# Side-chain substitutions in a minibinder against a grass BTB domain protein

The target is a BTB domain-containing protein from Poaceae.

Target sequence: MRSPVFKAELYGARREKDTRHITVADMQPAVFEGLLHFIYTDSLDDLGQDDYQETIRHLLVAADRYAMERLKIICESILCENIDAKTVVTTFALAYQHRCGRLNDTCIQFIASLSTMETNDLMASQGYVELITKCPLALVELLQKTIRLVESKF

Starting binder sequence: PPIDRREQWQQEEVIYLLFILQALLQALQHFRRRRRRNRSSSGDGDKDRRRMRRIIREAKSFLSAIQ

All structures and binding outcomes here are computer predictions, and none has been measured.

## Leu17 to Ile

What happens when Leu17, in the binder's first helix, becomes Ile?

Prediction: The substitution is tolerated, with no real change. Leucine rests against the target's Leu139 and Val140, while isoleucine keeps Leu139 and trades Val140 for Leu143. This hydrophobic patch seems to accept either shape. The starting sequence remains the working design.

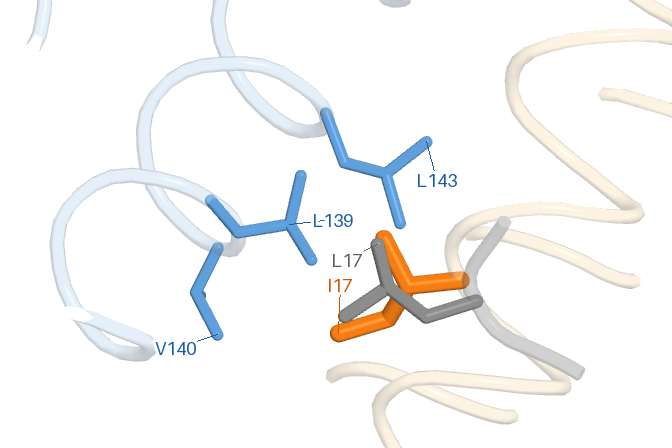
Leu17 to Ile near target Leu139, Val140 and Leu143, with the old side chain gray, the new one orange and target residues blue. In every panel, a dashed line is a polar contact in that particular model; the text follows the consensus of the predictions, so the two can differ.

## Ile56 to Gln

How does the binder fare with Gln replacing Ile56 in its second helix?

Prediction: This is a large predicted loss, and Ile56 stays. Isoleucine lies against the target's Val150 and Glu151. The variant cannot be placed reliably on the target, so its contacts are unknown, but a polar amide is probably a poor cover for the nonpolar valine.

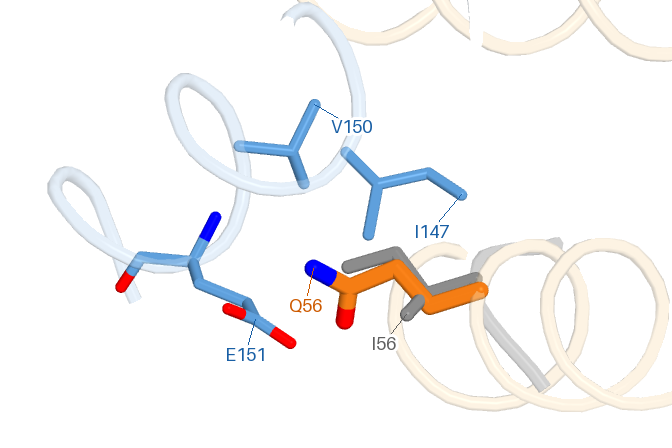
Ile56 to Gln, with target Ile147, Val150 and Glu151.

## Leu21 to Ser

What does changing Leu21 to Ser do in the binder's first helix?

Prediction: It is predicted to be harmful, so Leu21 is kept. Leucine nestles among the target's Met123, Leu142 and Leu143. Serine touches Leu139 and Leu143 and hydrogen-bonds to Tyr128, while the binder's Leu25 leaves target Ile111 and Ala112 for Met123. The new bond apparently cannot repay the loss of hydrophobic bulk.

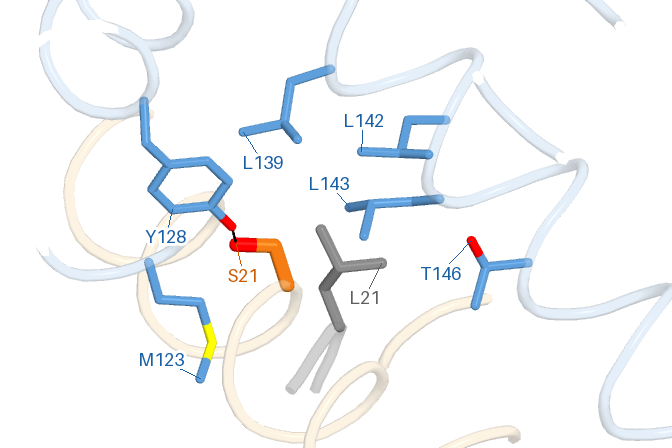
Leu21 to Ser, with target Met123, Tyr128, Leu139, Leu142, Leu143 and Thr146.

## Leu25 to Glu

One helical turn along, what follows if the binder's Leu25 becomes Glu?

Prediction: The substitution is predicted to be severely damaging and is dropped. Leucine meets the target's Ile111 and Ala112, whereas the variant yields no trustworthy bound structure. Those nonpolar side chains offer a carboxylate nothing in exchange for its surrounding water, which may contribute to the loss.

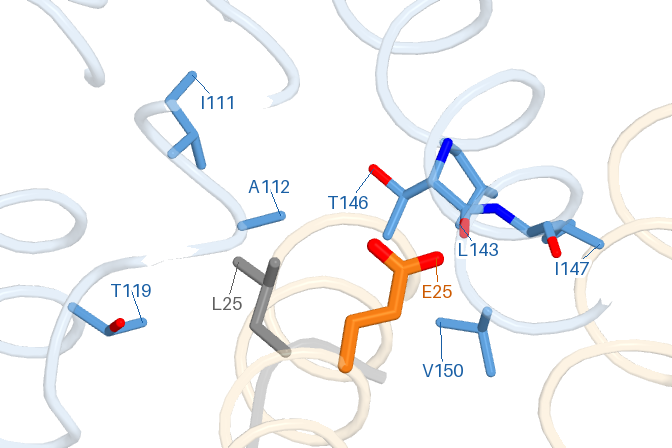
Leu25 to Glu, laid onto the earlier design's pose, with target Ile111, Ala112, Thr119, Leu143, Thr146, Ile147 and Val150.

## Gln29 to Glu

And if Glu instead replaces Gln29, in the same binder helix?

Prediction: Here it is predicted to be harmless but no help, and Gln29 stays. Glutamine hydrogen-bonds to the target's Leu114 backbone, Thr116 and Thr119. Glutamate lies against Ser115 and Thr116, bonding to both the backbone and side chain of Thr116. This polar stretch seems able to supply partners for either residue.

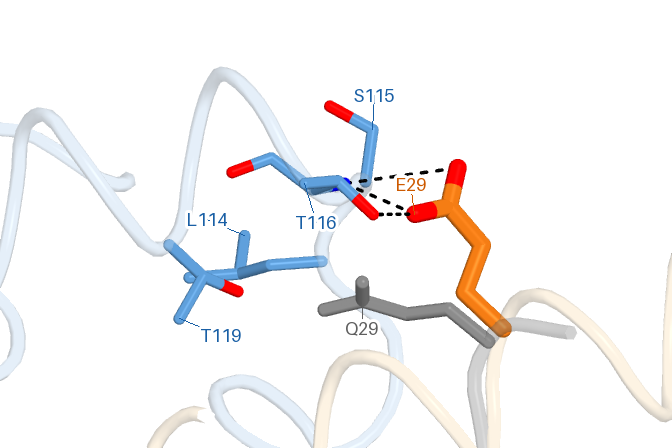
Gln29 to Glu, with target Leu114, Ser115, Thr116 and Thr119.

## Ala59 to Leu

What comes of swapping Ala59 for Leu in the binder's second helix?

Prediction: A large loss is predicted, and the working design is unchanged. Alanine's methyl group sits against the target's Ile147, and with leucine no dependable complex emerges. Since both residues are hydrophobic, lack of room is the likeliest explanation.

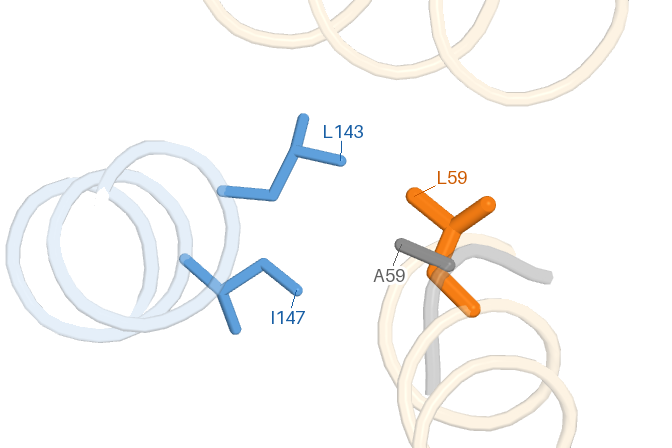
Ala59 to Leu, with target Leu143 and Ile147.

## Ala59 to Arg

How does Arg do in place of the same Ala59?

Prediction: It too is predicted to be very harmful, so alanine remains. Again the binder cannot be positioned with confidence. Leucine and arginine differ in charge but both far exceed alanine in size, suggesting that the helix passes too close to the target's Ile147 for a bulky side chain.

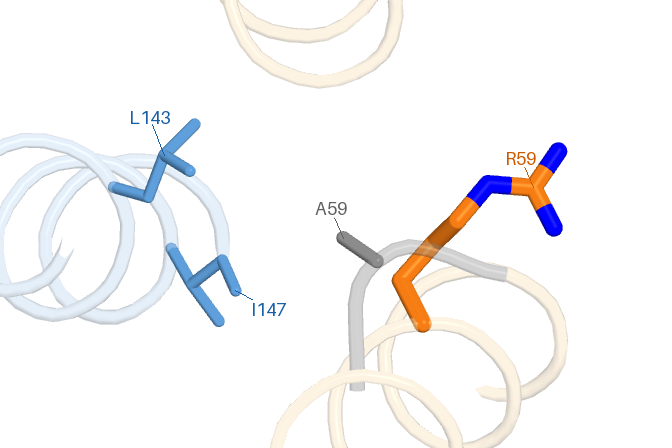
Ala59 to Arg, with target Leu143 and Ile147.

## Phe62 to Lys

What if Phe62, further along the binder's second helix, becomes Lys?

Prediction: The variant comes out about level and is not adopted. Phenylalanine only grazes the target's Leu143, and lysine makes no lasting contact. Small rearrangements occur elsewhere, but the ring seems to contribute little in this pose.

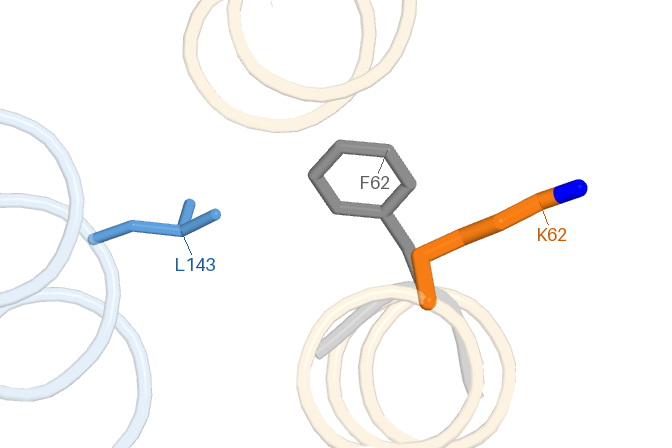
Phe62 to Lys, with target Leu143.

## Leu25 to Val

Back in the binder's first helix, what does Val do in place of Leu25?

Prediction: The predicted loss is large, and Leu25 is retained. The model finds no reliable binding arrangement. Valine is nonpolar but shorter, so it may fall short of the target's Ile111 and Ala112, and its branching suits a helix less well. Taken with the glutamate variant, this suggests a need for both leucine's shape and its hydrophobicity.

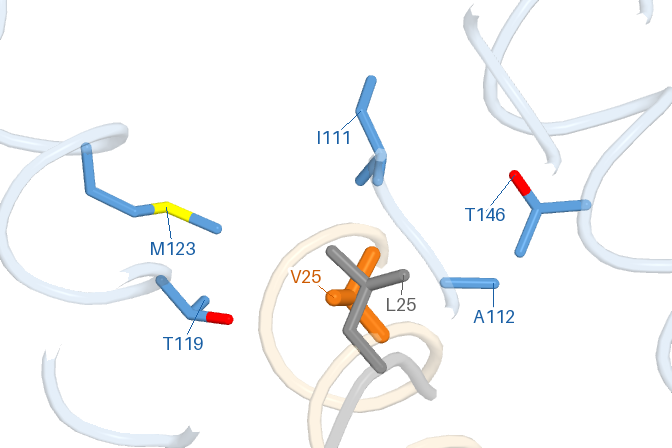
Leu25 to Val, with target Ile111, Ala112, Thr119, Met123 and Thr146.

## Arg32 to Leu

What is the effect of turning Arg32, in the binder's first helix, into Leu?

Prediction: This is a large predicted gain, and the variant becomes the working design. Arginine hydrogen-bonds to the target's Ala112 backbone but holds its positive charge near Lys153. Leucine instead fits against Ala112, Leu149 and Val150. Relief of charge repulsion and better hydrophobic burial probably both help.

The binder also settles into a different position. Its Gln22 gains a hydrogen bond to target Tyr128 and its Leu21 reaches Leu139, while its Trp9 leaves Val140 and its Leu17 leaves Leu139. The benefit may therefore extend beyond the substituted site.

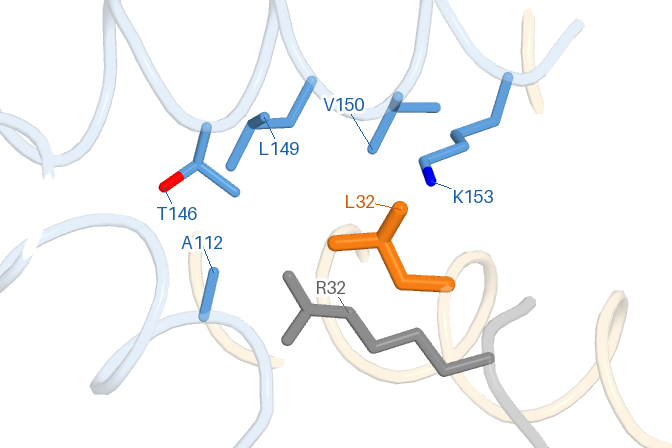
Arg32 to Leu, with the old binder laid onto the new pose, beside target Ala112, Thr146, Leu149, Val150 and Lys153.

## Gln26 to Arg

With Leu32 in place, what happens when Gln26 in the same binder helix becomes Arg?

Prediction: The substitution is predicted to be advantageous and joins Leu32 in the working design. Glutamine touches the target's Thr119 and Met123 and hydrogen-bonds to Asn120, and arginine keeps only the bond to Asn120. Meanwhile, the binder's Leu24 gains contact with target Leu143. Arginine's long, flexible donor side chain may let the helix sit better, though the contacts do not clearly explain the gain.

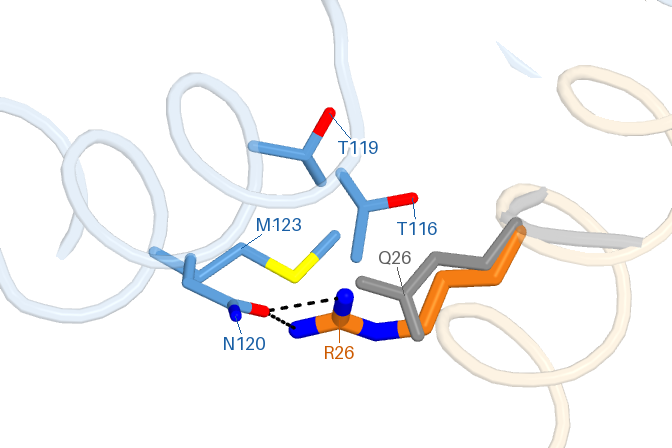
Gln26 to Arg, with target Thr116, Thr119, Asn120 and Met123.

## Trp9 to Leu

What about Leu for Trp9, early in the binder's first helix?

Prediction: It is predicted to be tolerated, without benefit, and Trp9 stays. Tryptophan touches the target's Pro136 and Val140 in the starting design, but in the current pose neither it nor leucine holds a contact. The binder's Phe31 loses touch with target Phe154, at no evident cost.

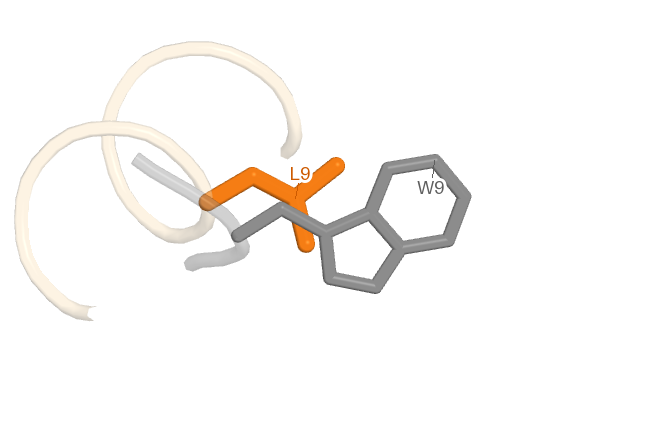
Trp9 to Leu, with no target residue near enough to draw.

## Gln22 to Thr

How does the working design respond when Gln22, in its first helix, becomes Thr?

Prediction: The result is a large predicted loss, so Gln22 is kept. Glutamine lies along the target's Met123 and Tyr128 and hydrogen-bonds to the tyrosine. Threonine keeps the bond and the Met123 contact but no longer rests against Tyr128. The binder moves, and its Gln29 loses contact with the target's Ile111 backbone and Ala112. Perhaps a shorter side chain can make the same bond only by displacing the helix.

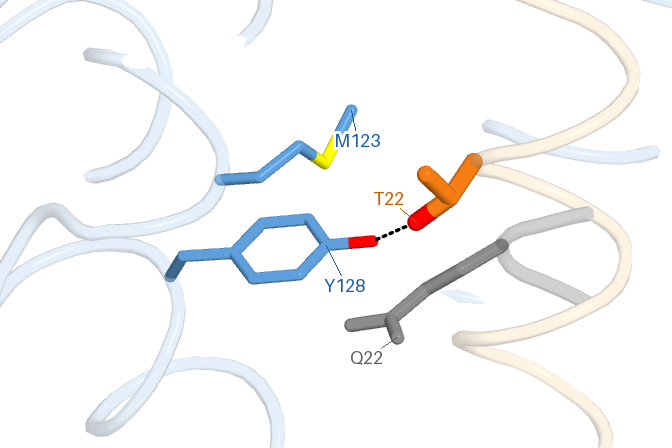
Gln22 to Thr, with target Met123 and Tyr128.

## Ile3 to Lys

Near the binder's amino terminus, what does Lys do in place of Ile3?

Prediction: The change is predicted to be harmless, with no gain, and is not carried forward. Neither side chain engages the target consistently, which probably explains why the added charge matters so little.

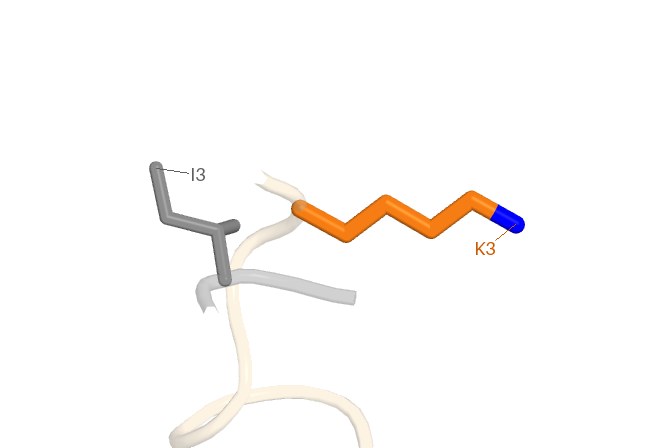
Ile3 to Lys, with no target residue near enough to draw.

## Arg49 to Lys

What follows from exchanging Arg49 for Lys in the binder's second helix?

Prediction: Binding is predicted to be essentially unchanged, and Arg49 remains. Arginine touches the target's Phe154 in the starting design, but now neither residue makes a persistent contact. The substitution also preserves the positive charge, so little seems to be disturbed.

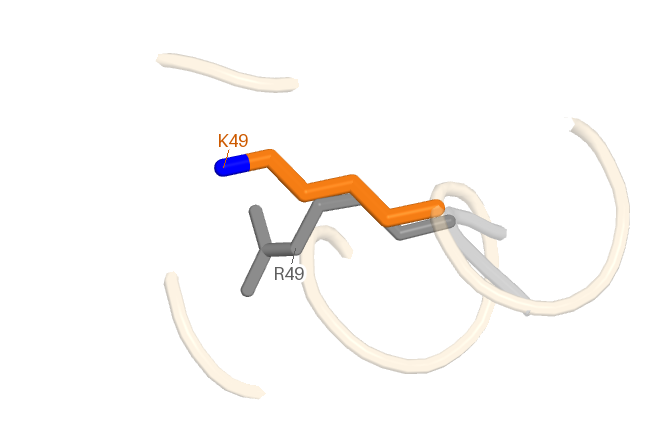
Arg49 to Lys, with no target residue near enough to draw.

## Arg26 to Leu

What happens if the binder's recently added Arg26 becomes Leu?

Prediction: This is predicted to be highly damaging, and Arg26 stays. Leucine cannot hydrogen-bond to the target's Asn120 and lies against Thr116 and Thr119 instead. The binder repositions, regaining some nonpolar contacts early in its first helix but losing the bond from its Gln22 to target Tyr128. Glutamine and arginine both bond to Asn120, so this polar link may help hold the helix in register.

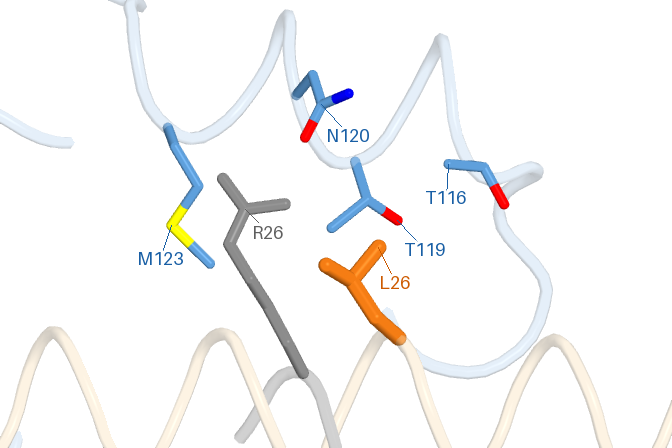
Arg26 to Leu, with target Thr116, Thr119, Asn120 and Met123.

## The final design and what the target asks of a binder

The best design combines Arg32 to Leu with Gln26 to Arg. It is a large predicted gain over the start, with a confidently modelled interface.

Final binder sequence: PPIDRREQWQQEEVIYLLFILQALLRALQHFLRRRRRNRSSSGDGDKDRRRMRRIIREAKSFLSAIQ

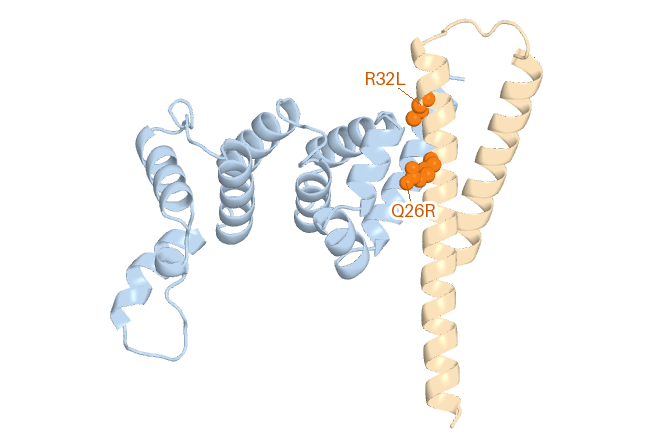
The final complex, with the target pale blue, the binder pale orange and the side chains that differ from the start as orange spheres.

The predictions favor a hydrophobic face along the binder's first helix. In the final model, Leu21 meets target Leu139, Leu25 meets Leu142 and Thr146, and Leu32 meets Ala112, Leu149 and Val150. The second helix is favored with nonpolar Ile56 and with small Ala59 against target Ile147. Binder Leu28, Met52 and Leu63 also contact the target, and Lys60 forms a salt bridge with its Glu151, but these positions are untested.

Beside that face, the predictions favor long polar side chains: binder Gln22 for the target's Tyr128, and Arg26 for its Asn120. Position 29 accepts Gln or Glu in the starting pose, while positions 3, 9 and 49 appear permissive in the final one.

They argue against shortening the binder's side chains at 21, 22 or 25, adding polarity at 25 or 56, adding bulk at 59, giving up the hydrogen bond at 26, or placing a positive charge at 32 beside the target's Lys153.